A lysine on a loop of the target, a bacterial 2OG-Fe(II) oxygenase, offers a binder a positive tip, a long hydrocarbon stem and an accessible backbone. Around it lie other polar loop residues and a patch of hydrophobic side chains. The binder is a helical minibinder of 82 residues.

Target sequence: MPLSPEFTSQFADQLLSMPGAEVYLLPEFIPVEEQLVLWRALEQEVAWRQEEIKLFGKSIPQPRLTAWYGDEGKSYTYSGLTWQPLPWLPILSQLREKLLETTGISFNSVLLNLYRNGQDSMGWHADDEPELGKNPVIASISLGQERSFHFRHRTQTGLKEKLLLSSGSLLLMAGETQHHWQHQVPKSAKPLEPRINLTFRVIH

Starting binder: MILDDEFLDEELINIFIKRNEKIIEEIAEYVYELPDYSEKSIKKLLKFLYKNGFSVKEAIIIFDYFYEDDFEDLIKKFYEKQ

Predicted structure:
Amino acid sequence: MPLSPEFTSQFADQLLSMPGAEVYLLPEFIPVEEQLVLWRALEQEVAWRQEEIKLFGKSIPQPRLTAWYGDEGKSYTYSGLTWQPLPWLPILSQLREKLLETTGISFNSVLLNLYRNGQDSMGWHADDEPELGKNPVIASISLGQERSFHFRHRTQTGLKEKLLLSSGSLLLMAGETQHHWQHQVPKSAKPLEPRINLTFRVIH
Amino acid sequence: MILDDEFLDEELINIFIKRNEKIIEEIAEYVYELPDYSEKSIKKLLKFLYKNGFSVKEAIIIFDYFYEDDFEDLIKKFYEKQ
């Protein structure tokens, strides 16, 4: 799924230098004056829950809270479980529309992550599930606490990128990024405040 | 300034982690169950790593896998007492 020539021309200066990837970082995609109102609405309206996974017969809580919204029937499978999205909230549809206006992409799914403090994290992974297609476009909006966001190349050792994702920023991953790179939100011993991440995807 | 946070060989880190993918999942379970970053809690993880035969260098790589923070001095001190 290629980004339009209009987008790539307009945001050429925002393209990160990452071999085999197409990654844009747009600061203040959500204007500063809108961020607190958006934060409070998400905190109040989103159906936050802590999922658990089982390893060696133990249930282990994921180190974050999550919620998933999307179009009816756009399911997601992880660890042999198929999850169904909740219906879109108006506030999430507004962000989807803003992304459509900016990227030309009609996202049909959003996974929200709440990192309550530095102990919350997301381990190394790629967004490479078959349901996302060959070259998925992933739009990641951040709110609240600035957090480290790390990339590493899947096969070329020594290639890495470390970013700070500030409140209101959009990280857009496209092209072959998920084929060649993994990403994570590492744990931090610093006394961090909460962060919300909204990850928009197209489920086929 | 002693900025050797890149001193860990990233090639070695990636190779090590791929080689130990299954044990890394077990370590992840342990890390996710830690209640805080107190010395007591970090020492529990270090005892687990030592018991499973990880060297000081490997323990540093494992901590760098999960944390953005530098635990190298704490790790070295723990291993010196073993």
């Amino acid at each position: 799924m290629p980004l339009s020539p209009e987008f790539t021309s307009q945001f050429a200066d925002q393209l990160l230098s990452m071999p085999g990837a197409e990654v844009y970082l747009l600061p203040e995609f959500i204007p500063v004056e809108e961020q607190l109102v958006l934060w409070r609405a998400l905190e109040q309206e989103v159906a936050w829950r802590q999922e658990e996974i089982k390893l060696f017969g133990k249930s282990i809580p994921q180190p974050r809270l999550t919620a998933w919204y999307g179009d009816e029937g756009k399911s997601y499978t992880y660890s042999g479980l198929t999850w169904q999205p909740l219906p879109w909230l108006p506030i999430l549809s507004q962000l989807r529309e803003k992304l459509l206006e900016t990227t030309g992409i009609s996202f049909n799914s959003v996974l929200l992550n709440l990192y309550r403090n530095g102990q919350d994290s997301m381990g190394w992974h790629a967004d490479d599930e078959p349901e996302l297609g060959k070259n998925p476009v992933i739009a990641s909006i951040s709110l609240g606490q600035e957090r480290s966001f790390h990339f590493r190349h899947r096969t070329q050792t020594g290639l890495k990128e470390k970013l700070l994702l500030s409140s209101g920023s959009l990280l857009l991953m496209a092209g072959e990024t998920q084929h060649h790179w993994q990403h994570q939100v590492p744990k931090s011993a610093k006394p961090l405040e909460p962060r919300i991440n909204l990850t928009f995807r197209v489920i086929h | 300034m002693i900025l050797d946070d890149e001193f860990l060989d990233e090639e070695l880190i990636n190779i090590f982690i791929k080689r130990n993918e299954k044990i890394i999942e077990e370590i992840a379970e342990y890390v996710y169950e830690l209640p805080d970053y107190s010395e007591k809690s970090i020492k529990k993880l270090l005892k687990f790593l030592y018991k499973n035969g990880f060297s000081v260098k490997e323990a540093i790589i494992i901590f760098d896998y999960f944390y953005e923070d530098d635990f190298e001095d704490l790790i070295k001190k723990f291993y010196e007492k073993q």

All structures and outcomes here come from computational prediction of the interface, not from measurement. Each candidate makes substitutions in the binder and is compared with the working design, the best so far.

What happens with glutamate in place of Tyr32 and isoleucine in place of Phe66? The pair is predicted to destabilize the complex severely. Tyr32, on the first helix, originally rests against the target's Ile60, Pro63 and Lys187, while Phe66, on the third, forms a backbone hydrogen bond with that lysine. The candidate has no reliable placement, and this comparison cannot separate the two substitutions.

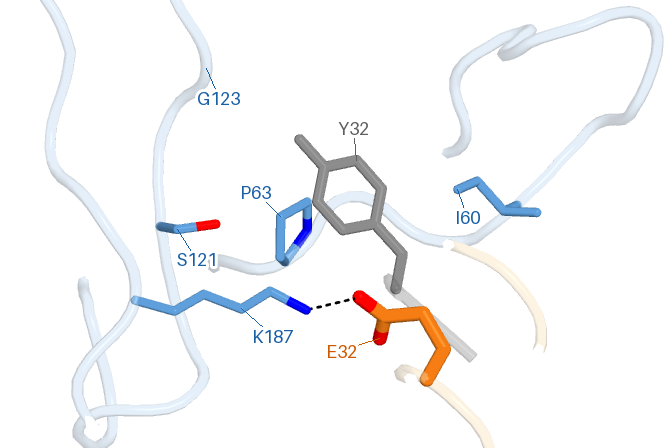
Glutamate in place of Tyr32 near the target's Ile60, Pro63 and Lys187, with the old side chain gray, the new one orange and target residues blue. In every panel, a dashed line is a polar contact in that particular model; the description keeps to bonds found in a majority of the models.

How does the binder fare with glutamine in place of Asn14 and proline in place of Glu68? Binding is predicted to be greatly impaired, with no trustworthy pose. Asn14 only grazes the target's Thr157, but the binder's loop residue Glu68 hydrogen-bonds to the target's Ser148, Ser188 and Lys187 backbone and forms a salt bridge with Lys190. Proline lacks both a carboxylate and a backbone NH, making it the likelier cause.

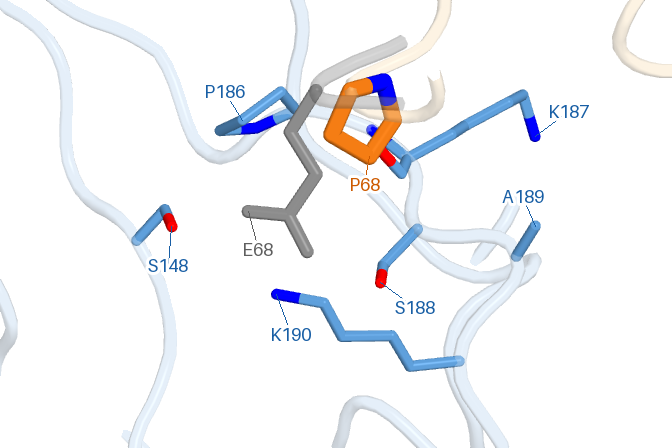
Proline in place of Glu68, laid onto the earlier pose beside the target's Ser148 and Pro186 to Lys190.

What about methionine in place of Ile17, leucine in place of Glu29, tyrosine in place of Phe66 and glutamate in place of Asp69? Together they are predicted to impair binding. Position 29 gives up its salt bridge with the target's Lys58 and its contact with Leu55. Tyr66 keeps the backbone bond, and Glu69 adds a hydrogen bond to the target's Ser188. The pose also shifts, so no single cause stands out.

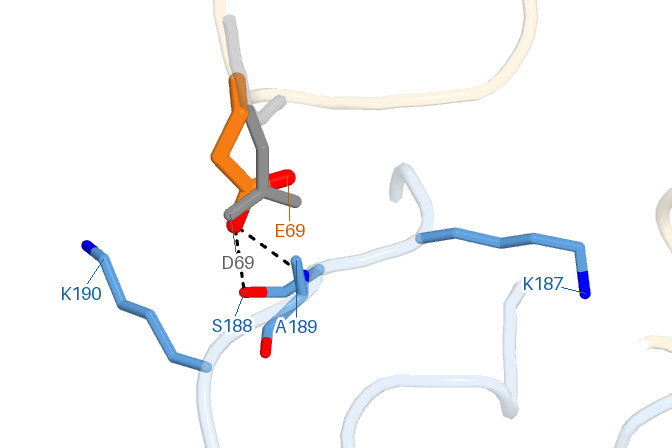
Glutamate in place of Asp69 beside the target's Lys187 to Lys190.

What does isoleucine in place of Phe66 do alone? It is predicted to destabilize the complex badly, leaving the pose uncertain, which is enough to account for the first candidate. Since Phe66 meets the target through its backbone, its ring may support the binder's own structure, holding that backbone in position.

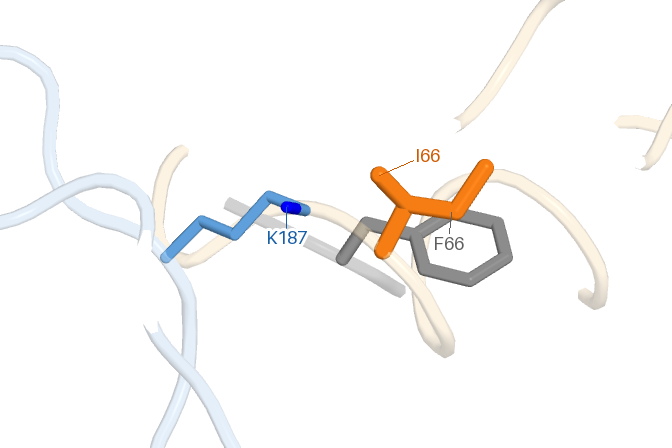
Isoleucine in place of Phe66 near the target's Lys187.

What follows from aspartate in place of Glu26, phenylalanine in place of Tyr37, valine in place of Tyr65 and leucine in place of Glu68? The set is predicted to impair binding sharply, and no dependable arrangement emerges. The original residues touch the target at Phe56, Gln119, Trp124 and the Lys187 loop. Leucine cannot reproduce the side-chain bonds of Glu68, though the other substitutions may contribute.

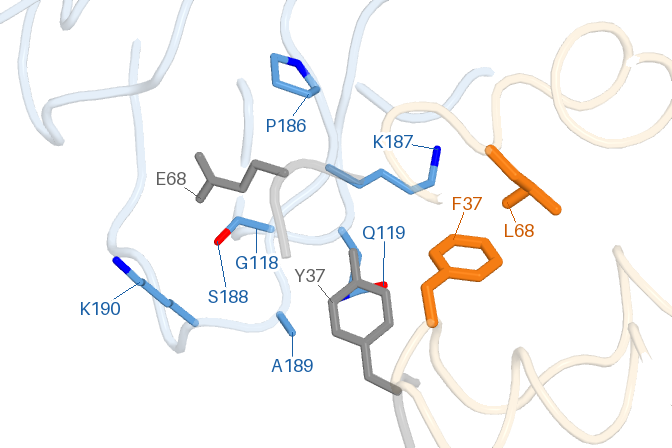
Phenylalanine in place of Tyr37 and leucine in place of Glu68, near the target's Gly118, Gln119 and Pro186 to Lys190.

Do phenylalanine in place of Glu6 and tyrosine in place of Glu33 make a difference? Predicted binding is essentially unchanged, and the starting design stays. The new rings reach the target's Leu55 and Pro61, respectively, where the glutamates made little contact. Extra contact evidently need not bring a net gain.

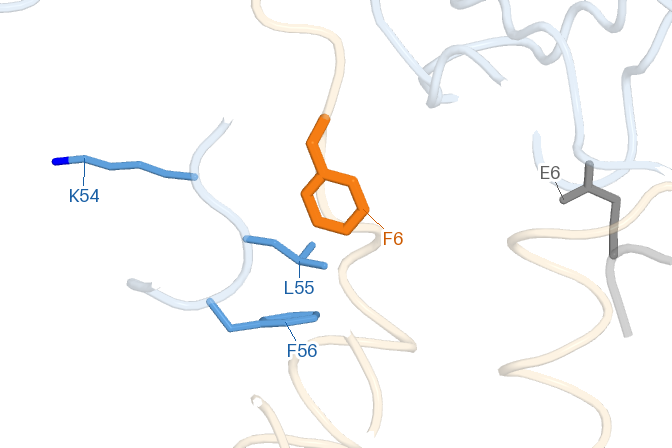
Phenylalanine in place of Glu6 by the target's Lys54, Leu55 and Phe56, with the old binder laid onto the new pose.

What comes of serine in place of Arg19, leucine in place of Ile24, phenylalanine in place of Tyr30 and glutamate in place of Tyr32? These are predicted to stabilize the complex, and all four enter the working design. Only position 32 steadily touches the target. Its glutamate still lies against Ile60 and Pro63 and now forms a salt bridge with Lys187, while the binder's Glu33 pairs with the target's Lys58. Charge matching is a plausible reason, although no substitution is isolated.

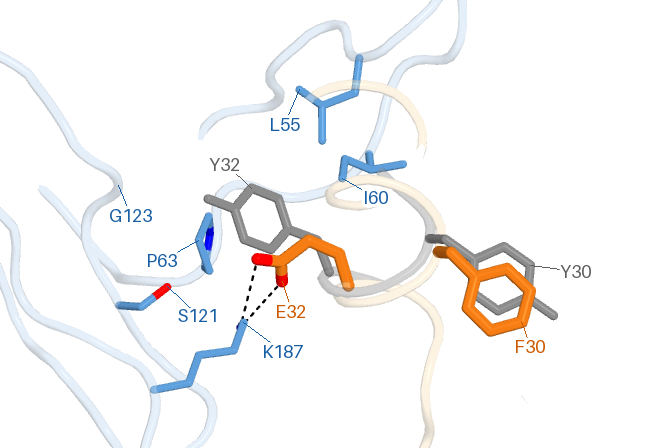
Glutamate in place of Tyr32 and phenylalanine in place of Tyr30, with the target's Leu55, Ile60, Pro63 and Lys187.

How does aspartate in place of Tyr65 compare? The predicted stability of the complex hardly moves, so tyrosine stays. Aspartate gives up the ring's contact with the target's Trp124 and a backbone bond to Gln184, but gains a further hydrogen bond to Trp124 and a salt bridge with Arg152. The exchange appears about even.

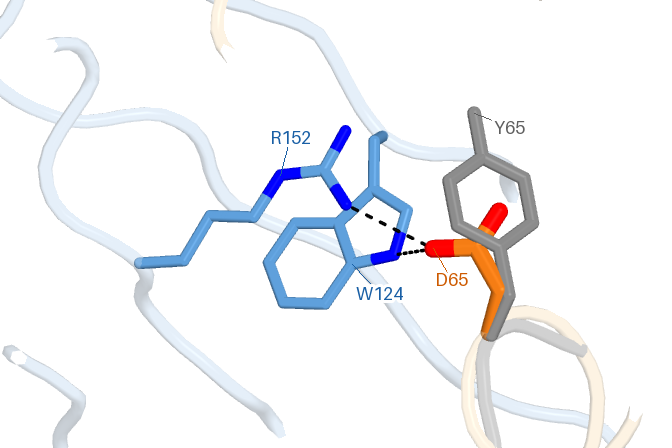
Aspartate in place of Tyr65 beside the target's Trp124 and Arg152.

And lysine in place of Phe66? This is predicted to impair binding greatly. The backbone bond with the target's Lys187 survives, but the pose shifts, and the binder's Glu10 and Tyr37 lose a contact with the target's Gly158 and a hydrogen bond to Gly118, respectively. As with isoleucine, losing the ring may remove internal support.

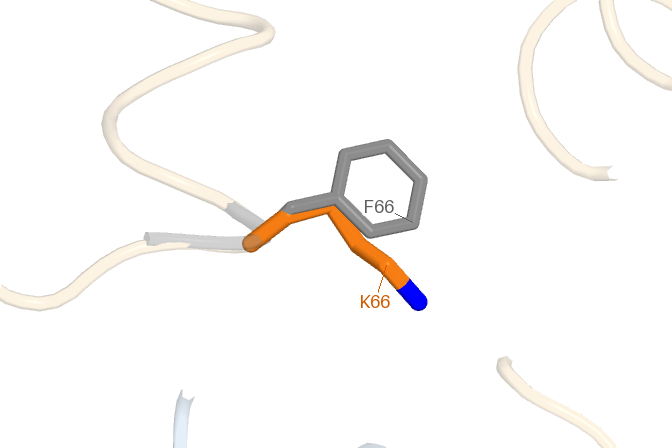
Lysine in place of Phe66, with no target residue close enough to be drawn.

What is the effect of tryptophan in place of Glu26 and tyrosine in place of Pro35? They are predicted to destabilize the complex heavily, with no credible pose. Glu26 had lain against the target's Phe56, and the backbone of Pro35 had bonded to Gln119. Tryptophan may be too bulky, or the binder's loop may need proline's rigidity.

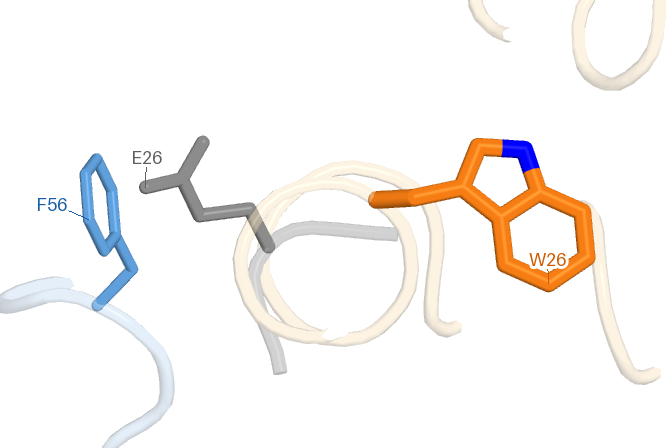
Tryptophan in place of Glu26, laid onto the earlier pose beside the target's Phe56.

Where do leucine in place of Glu33 and valine in place of Tyr37 lead? The pair is predicted to improve binding and is carried forward. Position 33 loses its salt bridge with the target's Lys58. Valine gives up the target's Gly118 and Lys187 but stays against Gln119, Ser188 and Ala189, and the backbones of the binder's Val31 and Leu34 now bond to Gln119. The smaller side chain may let this stretch settle closer.

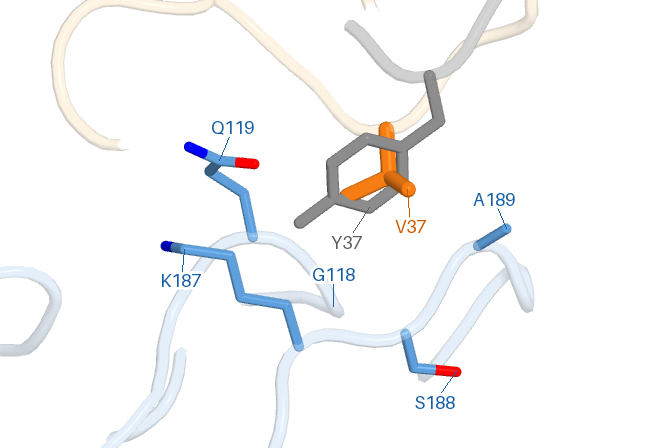
Valine in place of Tyr37 among the target's Gly118, Gln119 and Lys187 to Ala189.

What about serine in place of Leu33? It is predicted to stabilize the complex and joins the working design. Leucine only brushed the target's Ile60, and serine makes no lasting contact. Elsewhere, the binder's Asn14 meets the target's Thr157 while Glu29 leaves Leu55. These contacts do not clearly explain the gain.

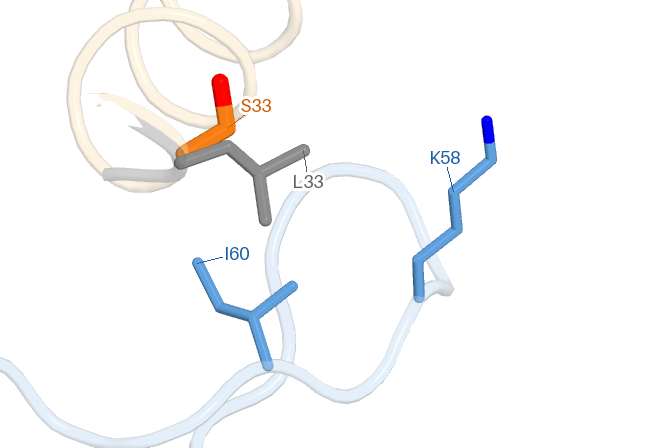
Serine in place of Leu33 near the target's Lys58 and Ile60.

Does glutamine in place of Leu34 matter? Binding is predicted to be impaired, so leucine remains. The backbone bond to the target's Gln119 persists, although the binder's Asn14 loses the target's Thr157. Leucine's hydrophobic side chain may help shape the binder's loop.

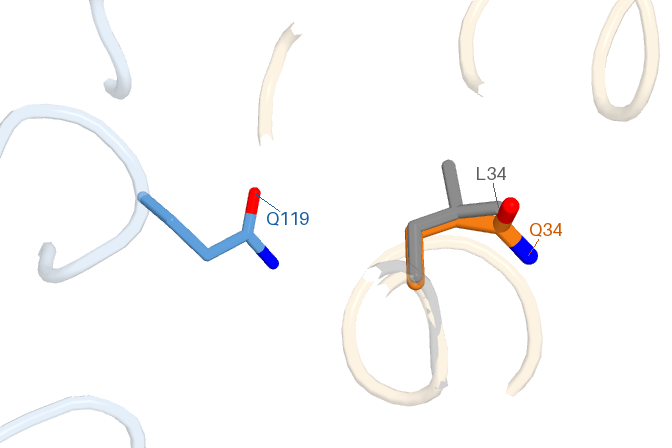
Glutamine in place of Leu34 beside the target's Gln119.

How do aspartate in place of Glu25 and glutamine in place of Glu26 fare? They leave predicted binding about level and are not kept. The shorter Asp25 only skims the target's Phe56, while Gln26 rests on it as glutamate did, suggesting that this contact needs no charge.

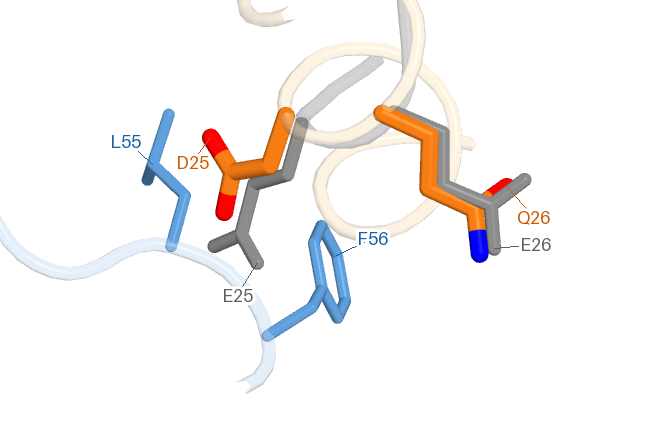
Aspartate in place of Glu25 and glutamine in place of Glu26, by the target's Leu55 and Phe56.

What results from leucine in place of Glu29 and histidine in place of Glu32? This combination is predicted to improve binding and becomes the working design. Both salt bridges go, but Leu29 spreads across the target's Leu55, Lys58 and Ile60, a largely hydrocarbon surface. His32 leaves Ile60, keeps Pro63 and hydrogen-bonds to Lys187. Leu29 also appeared in an earlier candidate that fared worse, so any benefit may depend on its companions.

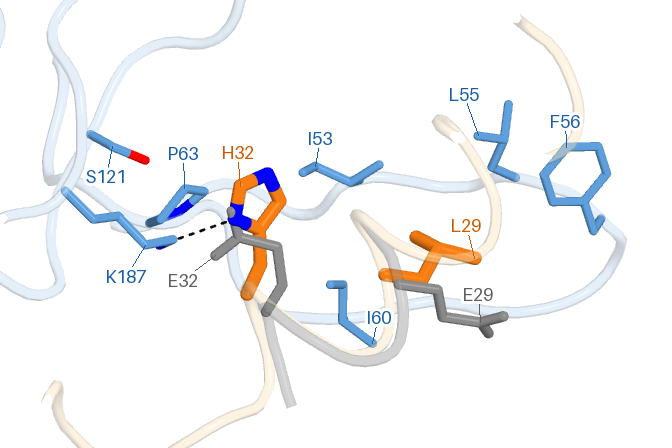
Histidine in place of Glu32 and leucine in place of Glu29, with the target's Leu55, Ile60, Pro63 and Lys187.

What does glutamate in place of Asp64 do? The complex is predicted to be about as stable as before, and aspartate is retained. Either acid only grazes the target's Lys160, and the longer one adds just a faint contact with Gln184.

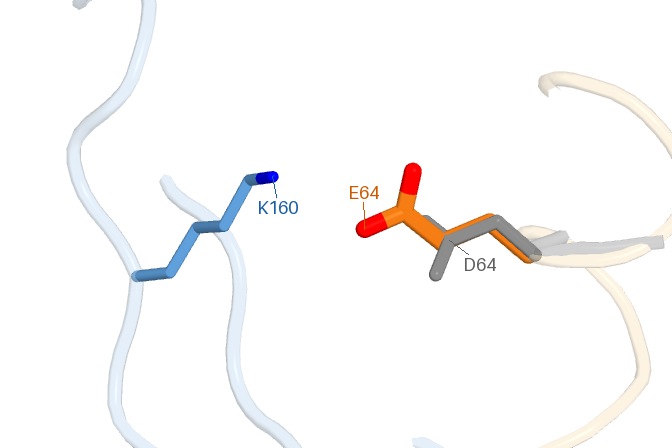
Glutamate in place of Asp64 near the target's Lys160.

What happens with proline in place of Glu25 and tryptophan in place of Tyr65? The two are predicted to destabilize the complex. Pro25 loses the target's Leu55, while Trp65 gains Arg152 but loses the backbone bond to Gln184. The pose shifts, making new contacts but breaking the salt bridge between the binder's Glu10 and the target's Lys160. Proline may distort the first helix, or the larger ring may displace the binder.

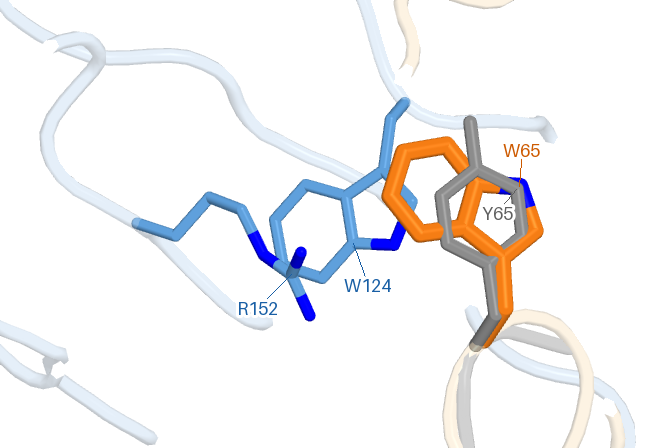
Tryptophan in place of Tyr65 beside the target's Trp124 and Arg152.

The best design overall carries Ser19, Leu24, Leu29, Phe30, His32, Ser33 and Val37. It is predicted to bind far better than the start, with a confidently modelled interface.

Final binder: MILDDEFLDEELINIFIKSNEKILEEIALFVHSLPDVSEKSIKKLLKFLYKNGFSVKEAIIIFDYFYEDDFEDLIKKFYEKQ

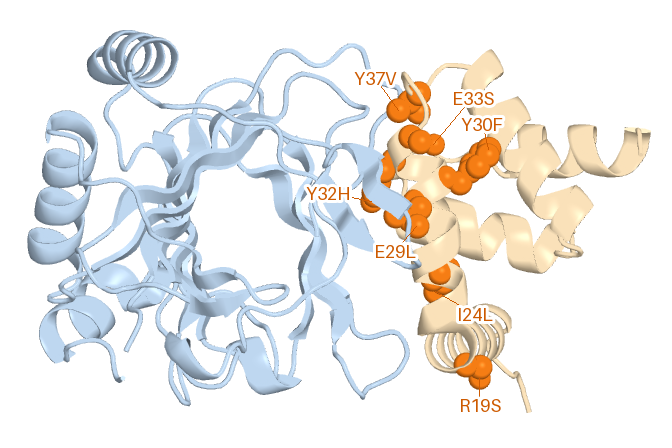
The whole final complex, with the target pale blue, the binder pale orange and side chains that differ from the start as orange spheres.

The predictions favor a binder whose residues 66 to 69 follow the target's Lys187 loop, with phenylalanine at 66 and glutamate at 68 reaching the target's Ser148, Ser188 and Lys190. Binder position 65 accepts tyrosine or aspartate beside the target's Trp124, and Glu10 pairs with the target's Lys160.

Along the binder's first helix and following loop, the favored combination is leucine at 29 on the target's hydrophobic patch, a hydrogen-bonding partner for the target's Lys187 at 32, a small polar residue at 33, leucine at 34 and compact valine at 37, with backbone bonds to the target's Gln119. The predictions argue most directly against isoleucine or lysine at 66 and glutamine at 34. Proline or leucine at 68, tryptophan at 26 or 65, proline at 25 and tyrosine at 35 also look risky, though each appears only alongside other substitutions.